# Side-chain choices in an antibody against a GIY-YIG domain-containing protein

Our target is a GIY-YIG domain-containing protein. The site we are looking at is made mostly of loops, with contributions from a strand and from helices, and it mixes hydrophobic side chains with charged ones.

Here is the target sequence: MAKLDMEGPFPLNDAEIDRQVTRKSPGNYGLGYTKDNGTFIVEYVGRSDDDVNNRLHDWTGKKYKKFKYSYAANAKEAYEKECRNYHDFGGSDDLDNDIHPARPSGTSLKCPVCNH

And here is the starting binder, an antibody Fv: VH: QVQLQQSGPRLVRPSQTLSLTCAISGDSVSNTDLAWSWIRQSPSRGLEWLGRTYYVYEWIDDYAVSVKSRITVNPDTSRNQFTLQLNSVTPEDTALYYCARSKREGNIYSGYFDYWGQGTLVTVSS VL: QSALTQPASVSGSPGQSITISCTGTSSLIGRRNFVSWYQQHPDKAPKVLLYEVSKRYSGVSSRFSGSKSGNTASLTISGLQAEDQADYHCSSKGKSGIYVFGGGTKLTVL

The two are predicted to dock like this:
């Protein structure tokens, strides 16, 4: 079973994001919902190259009910984890993600899983 | 106010390339929150999405399987427009062609097109 | 031929309610919430009415509503008016952001 290796899940709202995600840092996130049996279902995966708190606020008010998050040391680590999460959860076949993760601006980084 | 204005020839001969242009006003073709599509409509097949282009740190294109081998959609930032090229056309490519806009949110396209061009009827005939 | 099936035509009288169906697969409708509906008057481009099954686009009358059950989405027009006479298209966003349209339904207001 694929795992995000993240904190959460937490309710996806502005107050909860600010309570849980207290550092300005690159990082990763997963959006989804919790089933009645407590299982978190991942619907979307993403990253921020500079501030995962700020990025999570862009998603409040959308269809997603809960979030998980983790910090990354830098944009490269965030990108590579986003790529692994995207592929581990079935990519655009199974996630709401229509698009493979984009490399950080101005880099030639490659996806560690596929030929992107 | 956002407007999409189409231009291009209305008659194309079989085996040639169909080429259409969609000029954008009130928005930017390089707006990272948006994607730009071509859609056609014929009596026999109805509405048919053909492909799109959009900008996320680089230009990305996606095409429908039915036309993937023959289609190119190109942005032109200097003229704020995007083009359709469909190679090796046959009479079955006769259709009313539309350009259209959709929104993006993160790595997700919206499920709908909110602004459409006026349409260009292209006839493929000898 | 289309992966989304609509009736070819429907009709109704002014003031009545009508429903247009759009049937697809679990991968296009049942498991996804990306059904949209378009109205198209003669010689005009399609105009979006609903998205995400039931959300009305800005400025669209509350007489237009949407729902789904299983693999069938529905557009309901209440208080039918002469100006509602048009073609109606459903669409869905499939995997990888590929869009599919239904064959269209001609609504006649009698």
């Amino acid at each position: 079973m694929a795992k995000l290796d993240m904190e959460g899940p937490f309710p996806l709202n502005d107050a909860e994001i600010d309570r849980q995600v207290t550092r300005k840092s690159p990082g990763n996130y997963g959006l989804g919902y919790t089933k009645d049996n407590g299982t978190f279902i991942v619907e979307y995966v993403g990253r921020s190259d500079d501030d995962v708190n700020n990025r999570l606020h862009d998603w409040t008010g959308k269809k997603y009910k809960k979030f998980k998050y983790s910090y990354a040391a830098n944009a490269k680590e965030a990108y590579e984890k986003e790529c692994r999460n995207y592929h581990d959860f079935g990519g655009s076949d199974d996630l709401d993600n229509d698009i493979h993760p984009a490399r950080p601006s101005g880099t030639s980084l490659k996806c560690p899983v596929c030929n992107h | 106010q956002v407007q999409l204005q189409q231009s291009g020839p209305r008659l194309v001969r079989p085996s040639q390339t169909l080429s259409l242009t969609c000029a954008i006003s009130g928005d930017s073709v390089s707006n990272t929150d948006l994607a730009w599509s071509w859609i056609r409509q014929s009596p026999s097949r109805g509405l048919e999405w053909l492909g799109r282009t959009y900008y996320v740190y680089e230009w990305i294109d996606d095409y429908a399987v039915s036309v993937k081998s023959r289609i190119t959609v190109n942005p032109d930032t200097s003229r704020n427009q995007f083009t359709l090229q469909l190679n090796s056309v046959t009479p079955e490519d006769t259709a009313l062609y539309y350009c259209a806009r959709s929104k993006r949110e993160g790595n997700i396209y919206s499920g709908y097109f909110d602004y459409w061009g006026q349409g260009t009827l292209v006839t493929v005939s000898s | 031929q289309s992966a989304l099936t609509q009736p070819a035509s429907v009709s109704g009288s002014p003031g009545q309610s009508i429903t247009i169906s759009c049937t697809g697969t679990s991968s296009l409708i049942g498991r996804r919430n990306f059904v949209s509906w378009y109205q198209q008057h003669p010689d005009k481009a399609p105009k979006v009415l609903l998205y995400e099954v039931s959300k009305r686009y800005s400025g669209v009358s509350s007489r237009f509503s949407g729902s789904k059950s299983g693999n069938t989405a529905s557009l309901t027009i209440s208080g039918l008016q002469a100006e509602d006479q048009a073609d109606y298209h459903c669409s869905s966003k499939g995997k990888s952001g590929i869009y599919v349209f239904g064959g269209g339904t001609k609504l006649t207001v009698l």

Numbering runs sequentially along each chain and follows no antibody scheme. Every structure and outcome here is a computed prediction, with nothing measured by experiment.

At the start, heavy-chain CDR-H3 lies against target Y44, W59 and I99, while light-chain CDR-L3 meets target S92, D93 and D98. We compare each variant with the baseline, the best design so far, from which it is made.

## Heavy-chain E58G + light-chain S96D

We begin with heavy-chain E58G + light-chain S96D, which ranks about level with the start, so we keep neither mutation. The glycine gives up a salt bridge to target R103, the aspartate preserves serine's hydrogen bond to target S92, and light-chain F34 comes to rest on target D96. Either the salt bridge matters little or the changes offset one another.

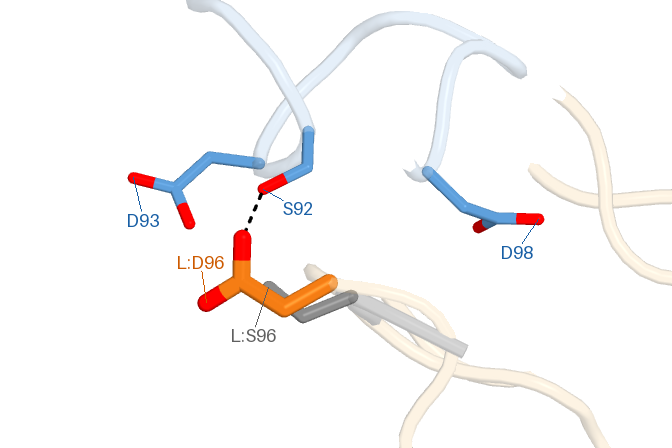
Light-chain S96D is shown with the old side chain in gray, the new one in orange, and target S92, D93 and D98 in blue. Each close-up shows one of several predicted models, with close polar atoms joined by dashes; the text follows the consensus of the predictions, so the two can differ.

## Heavy-chain Y57E + E105Y

Heavy-chain Y57E + E105Y ranks higher and becomes the baseline. Heavy-chain position 57 lets go of target A102 but stays against target S105. At heavy-chain position 105, tyrosine touches target W59 and K62 as glutamate did, without the salt bridge to the lysine. A ring may suit that tryptophan and the lysine's hydrocarbon stem better, but we cannot divide the credit between the mutations.

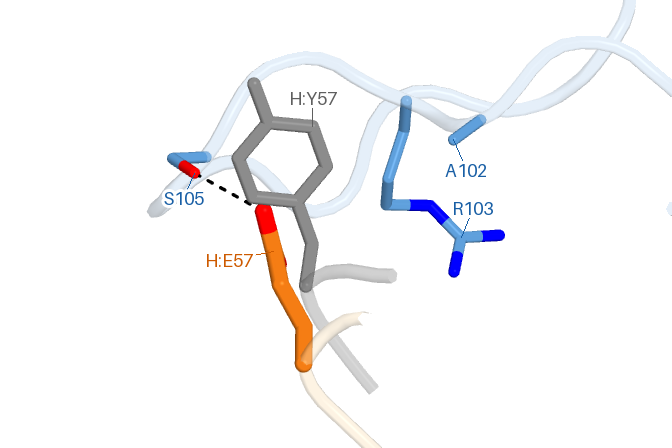
Heavy-chain Y57E appears beside target A102, R103 and S105.

## Light-chain N33D

With light-chain N33D, the design ranks higher, and we carry the mutation forward. In CDR-L1, asparagine only grazes target K63, whereas aspartate settles against it in a salt bridge. Light-chain K55 also gains a hydrogen bond to the backbone of target G61. Attraction to the lysine plausibly outweighs repulsion from nearby target E43.

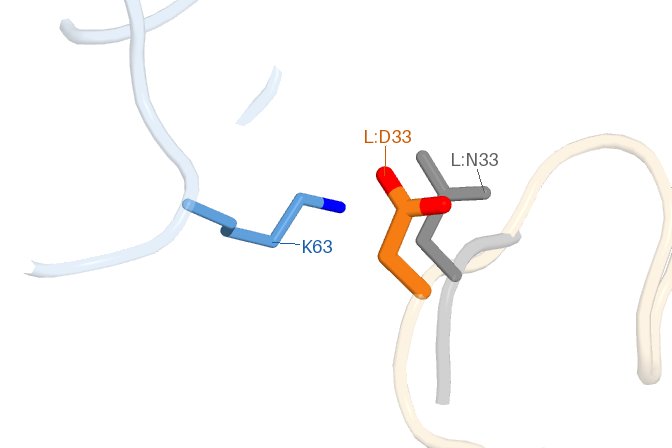
Light-chain N33D is drawn with target K63.

## Heavy-chain Y105R

Heavy-chain Y105R ranks lower, so tyrosine stays. Arginine still lies along target W59 and K62 and adds a hydrogen bond to the backbone of target D58, but it puts a positive charge beside the lysine, which is the likely cost. Elsewhere, light-chain R32 gains hydrogen bonds to the target backbone, while packing is lost between heavy-chain R104 and target I99 and between light-chain D33 and target K63.

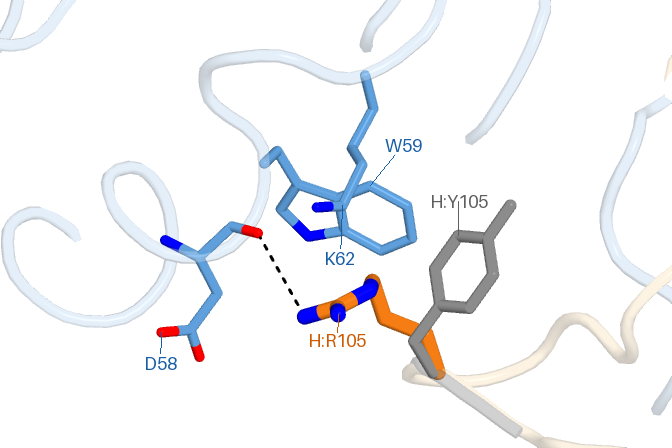
Heavy-chain Y105R is seen with target D58, W59 and K62.

## Light-chain G97Y

Next is light-chain G97Y, which ranks lower and is set aside. This CDR-L3 glycine hydrogen-bonds through its backbone to target D98, which tyrosine only brushes. Heavy-chain Y109 also stops leaning on that aspartate, and light-chain S96 switches its hydrogen bond from target S92 to D93. The bulky ring may be unsettling the local fit.

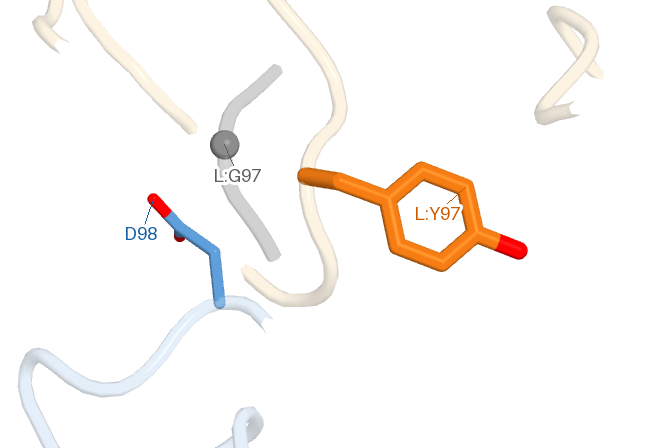
Light-chain G97Y is shown next to target D98.

## Heavy-chain R104W

Heavy-chain R104W ranks far lower, and we keep arginine. In the baseline, this CDR-H3 residue rests on target I99. With tryptophan, no reliable complex is predicted, so we have no new contacts to read. Perhaps a broad, rigid ring cannot fit where a flexible chain does.

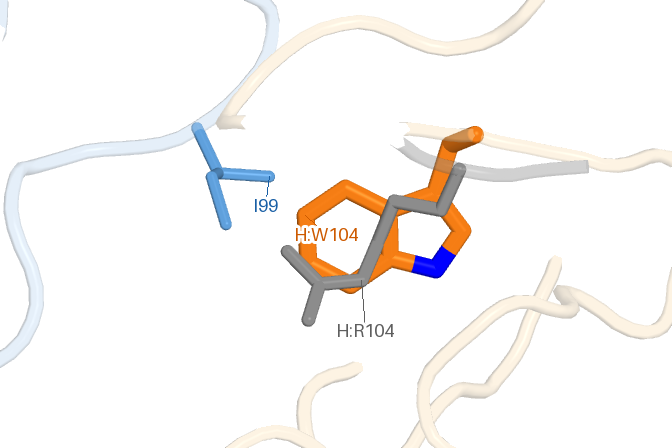
Heavy-chain R104W is drawn with target I99.

## Heavy-chain E57D + N107T

The pair heavy-chain E57D + N107T ranks far below the baseline and is dropped. Heavy-chain E57 only skims target R103 and S105, but heavy-chain N107 is deeply engaged. It nestles against target Y44 and I99, hydrogen-bonds to target E82, and makes backbone hydrogen bonds with target Y44, D98 and I99. The variant cannot be placed with confidence. We may suspect the threonine, though the pair does not isolate it.

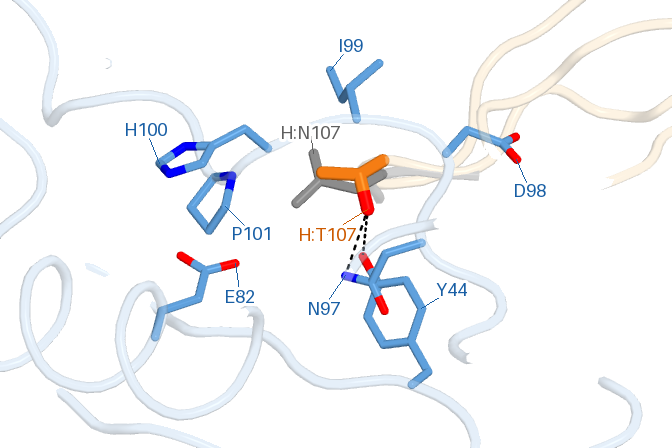
Heavy-chain N107T appears among target residues including Y44, E82, D98 and I99.

## Heavy-chain N107V

Heavy-chain N107V, made alone, ranks far lower, so asparagine remains. The network we just saw gives way to an uncertain placement. Valine has no side-chain group to hydrogen-bond with target E82 and, like threonine, branches close to the backbone. Both the amide and the shape of asparagine probably matter.

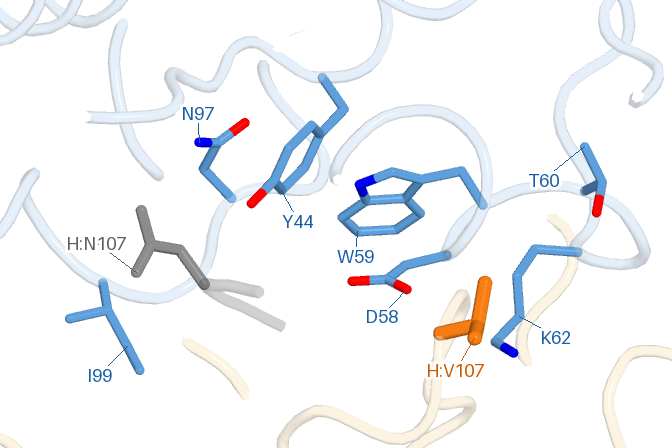
Heavy-chain N107V is laid onto the baseline's pose, with target residues including Y44, W59 and I99.

## Heavy-chain Y54F + Y105E

Heavy-chain Y54F + Y105E ranks lower, and the baseline holds. Phenylalanine keeps tyrosine's contact with target I99, and glutamate recovers the salt bridge to target K62. Heavy-chain E57 also pairs with target R103, while heavy-chain R104 leaves target I99. Notice that the added salt bridges are not enough. This fits a preference for a ring at heavy-chain position 105, although the hydroxyl removed by Y54F could contribute.

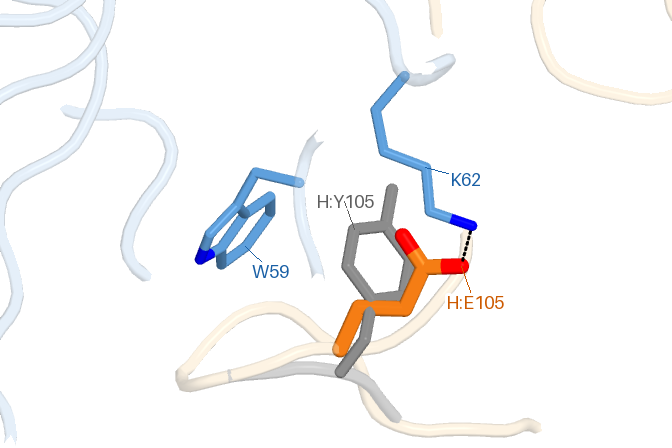
Heavy-chain Y105E is shown with target W59 and K62.

## Heavy-chain R104L + light-chain K93R

Combining heavy-chain R104L + light-chain K93R gives a variant that ranks far lower, and neither is retained. Beforehand, heavy-chain R104 touches target I99 and light-chain K93 forms a salt bridge with target D98. Afterward, there is no trustworthy arrangement to inspect. As with tryptophan, losing the heavy-chain arginine may be responsible, but the light-chain mutation could be too.

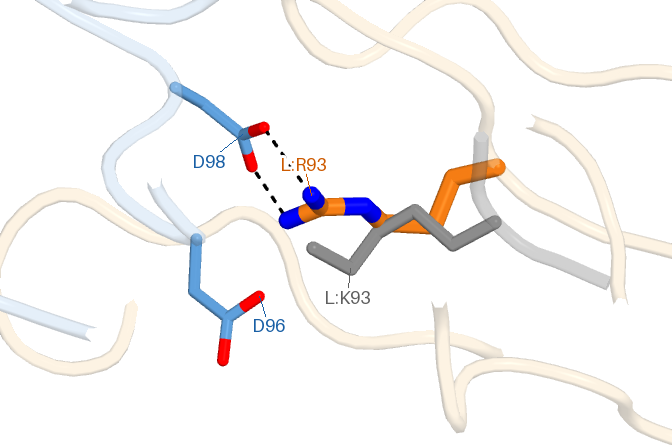
Light-chain K93R is seen with target D96 and D98.

## Heavy-chain I108H

Heavy-chain I108H ranks far lower and goes no further. Isoleucine sits among target Y44, W59, Y64 and D96, whereas the histidine variant finds no dependable position on the target. This largely aromatic pocket presumably favors a nonpolar side chain over a polar ring.

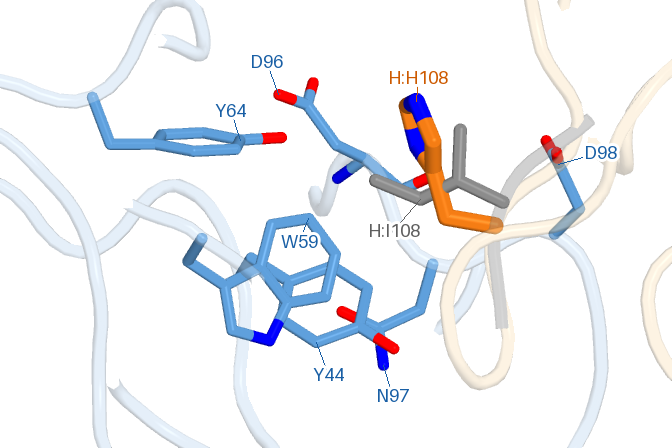
Heavy-chain I108H appears with target residues including Y44, W59, Y64 and D96.

## Light-chain G97N

Light-chain G97N leaves the ranking essentially unchanged, so glycine stays. Asparagine trades the backbone hydrogen bond to target D98 for packing against it. Several other contacts are lost, while heavy-chain V56 reaches target I99 and heavy-chain E57 forms a salt bridge with target R103. Since asparagine and tyrosine both lose glycine's hydrogen bond, size seems the better explanation for tyrosine's penalty.

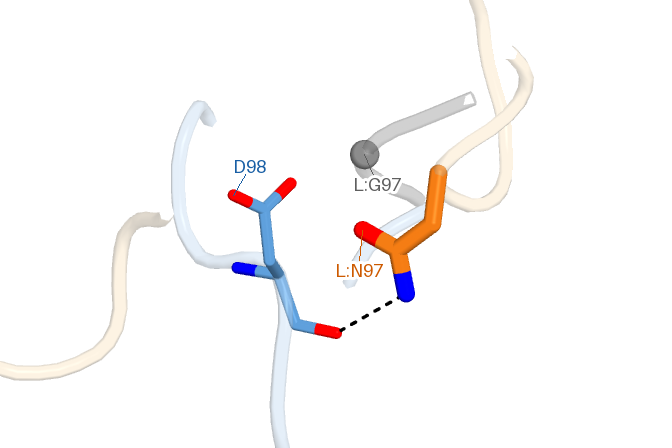
Light-chain G97N is drawn beside target D98.

## Light-chain D33E

Light-chain D33E ranks about the same as the baseline, which keeps its aspartate. Glutamate still touches target K63, but loses both the salt bridge and the close approach to target E43. Heavy-chain Y105 also slips off target W59. Lost attraction and relieved repulsion may cancel, or a negative charge in the neighborhood may suffice.

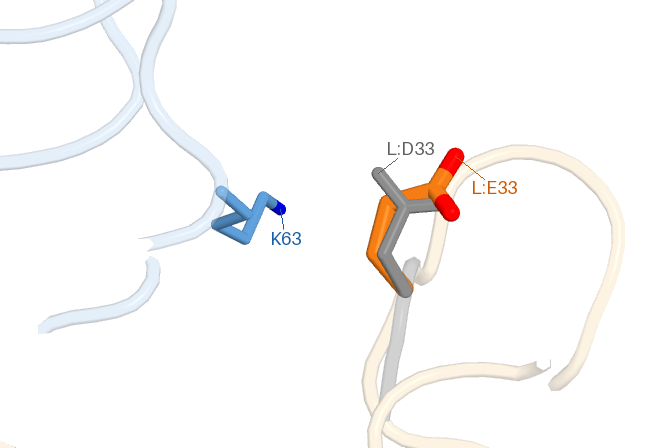
Light-chain D33E is shown with target K63.

## Heavy-chain I60T

Heavy-chain I60T ranks higher and joins the baseline. Neither residue at this CDR-H2 position makes a lasting contact with the target, and the only interface change is that light-chain K55 loses its hydrogen bond to target G61. The contacts do not explain this gain.

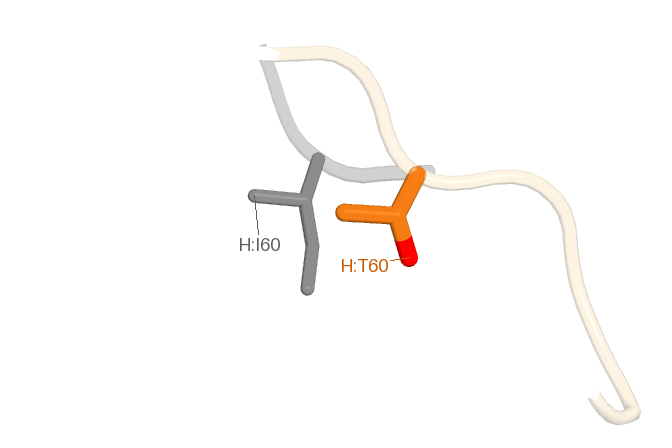
Heavy-chain I60T is shown with no target residue near enough to draw.

## Light-chain F34Y

With light-chain F34Y, the design ranks lower, and we stay with phenylalanine. Both rings rest on target D96, and the new hydroxyl adds a hydrogen bond to it. Meanwhile, neighboring light-chain D33 loses its salt bridge to target K63 and its proximity to target E43. Light-chain D33E loses these without penalty, so the cause remains unclear.

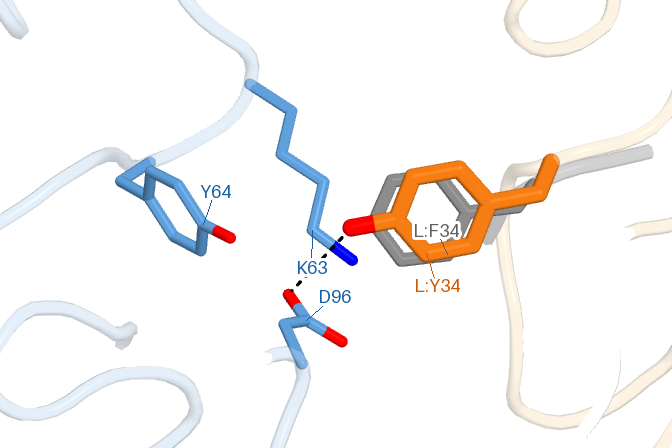
Light-chain F34Y appears with target K63, Y64 and D96.

## Heavy-chain G106W

Heavy-chain G106W ranks far lower and is discarded. Glycine makes only glancing contact with target Y44 and W59, and with tryptophan the modelled complex is too uncertain to interpret. There may be no room for a large side chain, or CDR-H3 may need glycine's flexibility to position its neighbors.

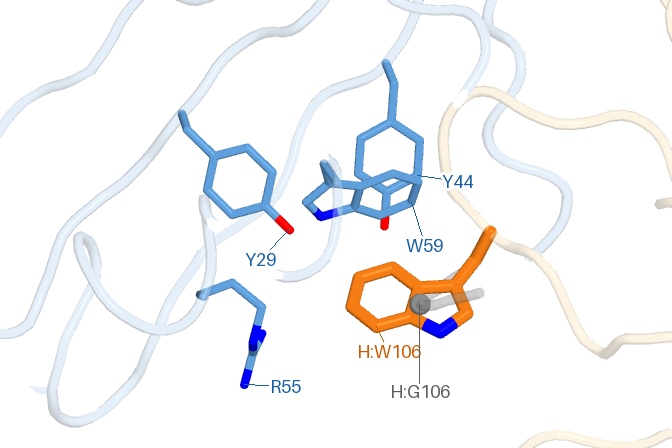
Heavy-chain G106W is laid onto the baseline's pose, with target Y29, Y44, R55 and W59.

## Heavy-chain Y109I

Heavy-chain Y109I ranks far higher and becomes the baseline. Isoleucine retains the backbone hydrogen bond to target D98 and the contact with target I99, but no longer presses against the aspartate. A compact aliphatic group may match the target's isoleucine while leaving the charged aspartate more room, though the contacts hardly account for so large a gain.

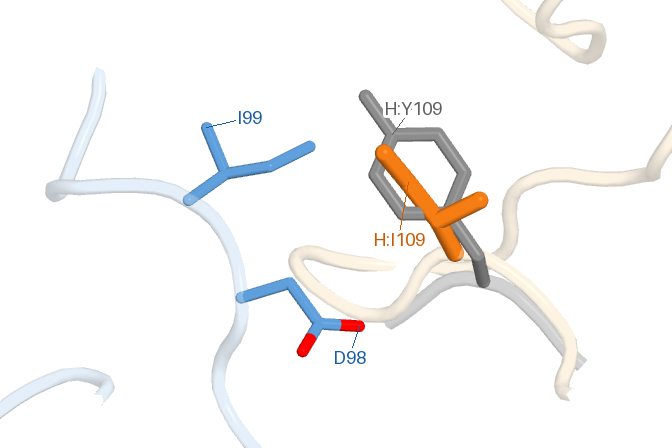
Heavy-chain Y109I is drawn with target D98 and I99.

## Heavy-chain Y57E + I60T + E105Y + Y109I, with light-chain N33D

Together, these mutations give our best design, which ranks far higher than the start and has a confidently predicted interface.

Its sequence is: VH: QVQLQQSGPRLVRPSQTLSLTCAISGDSVSNTDLAWSWIRQSPSRGLEWLGRTYYVEEWTDDYAVSVKSRITVNPDTSRNQFTLQLNSVTPEDTALYYCARSKRYGNIISGYFDYWGQGTLVTVSS VL: QSALTQPASVSGSPGQSITISCTGTSSLIGRRDFVSWYQQHPDKAPKVLLYEVSKRYSGVSSRFSGSKSGNTASLTISGLQAEDQADYHCSSKGKSGIYVFGGGTKLTVL

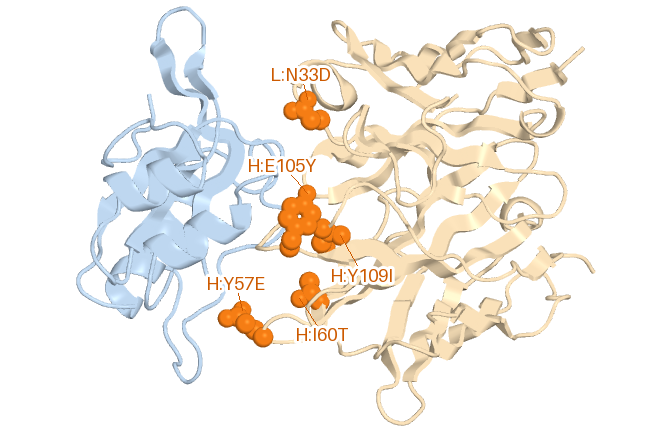
The whole complex is shown with the target in pale blue, the binder in pale orange, and side chains that differ from the start as orange spheres.

## What this target wants from a binder

The predictions favor an interface centered on heavy-chain CDR-H3. There they favor N107 for its hydrogen bonds, I108 against target Y44 and W59, and isoleucine over tyrosine at position 109 beside target I99. In the same loop, they support keeping R104, the small G106, and a tyrosine at position 105 against target W59 and K62.

Around that center, they favor complementary charges: light-chain K93 by target D98, and an acidic residue at light-chain position 33 by target K63. Heavy-chain E57 pairs with target R103, though its contribution is never isolated. They also prefer phenylalanine at light-chain position 34, glycine or asparagine at light-chain position 97 and, for no visible reason, threonine at heavy-chain position 60.

On the heavy chain, they argue against tryptophan at 104 or 106, arginine at 105, valine and probably threonine at 107, and histidine at 108. On the light chain, they disfavor tyrosine at 34 or 97. At this site, an extra hydrogen bond or salt bridge does not by itself promise stronger predicted binding.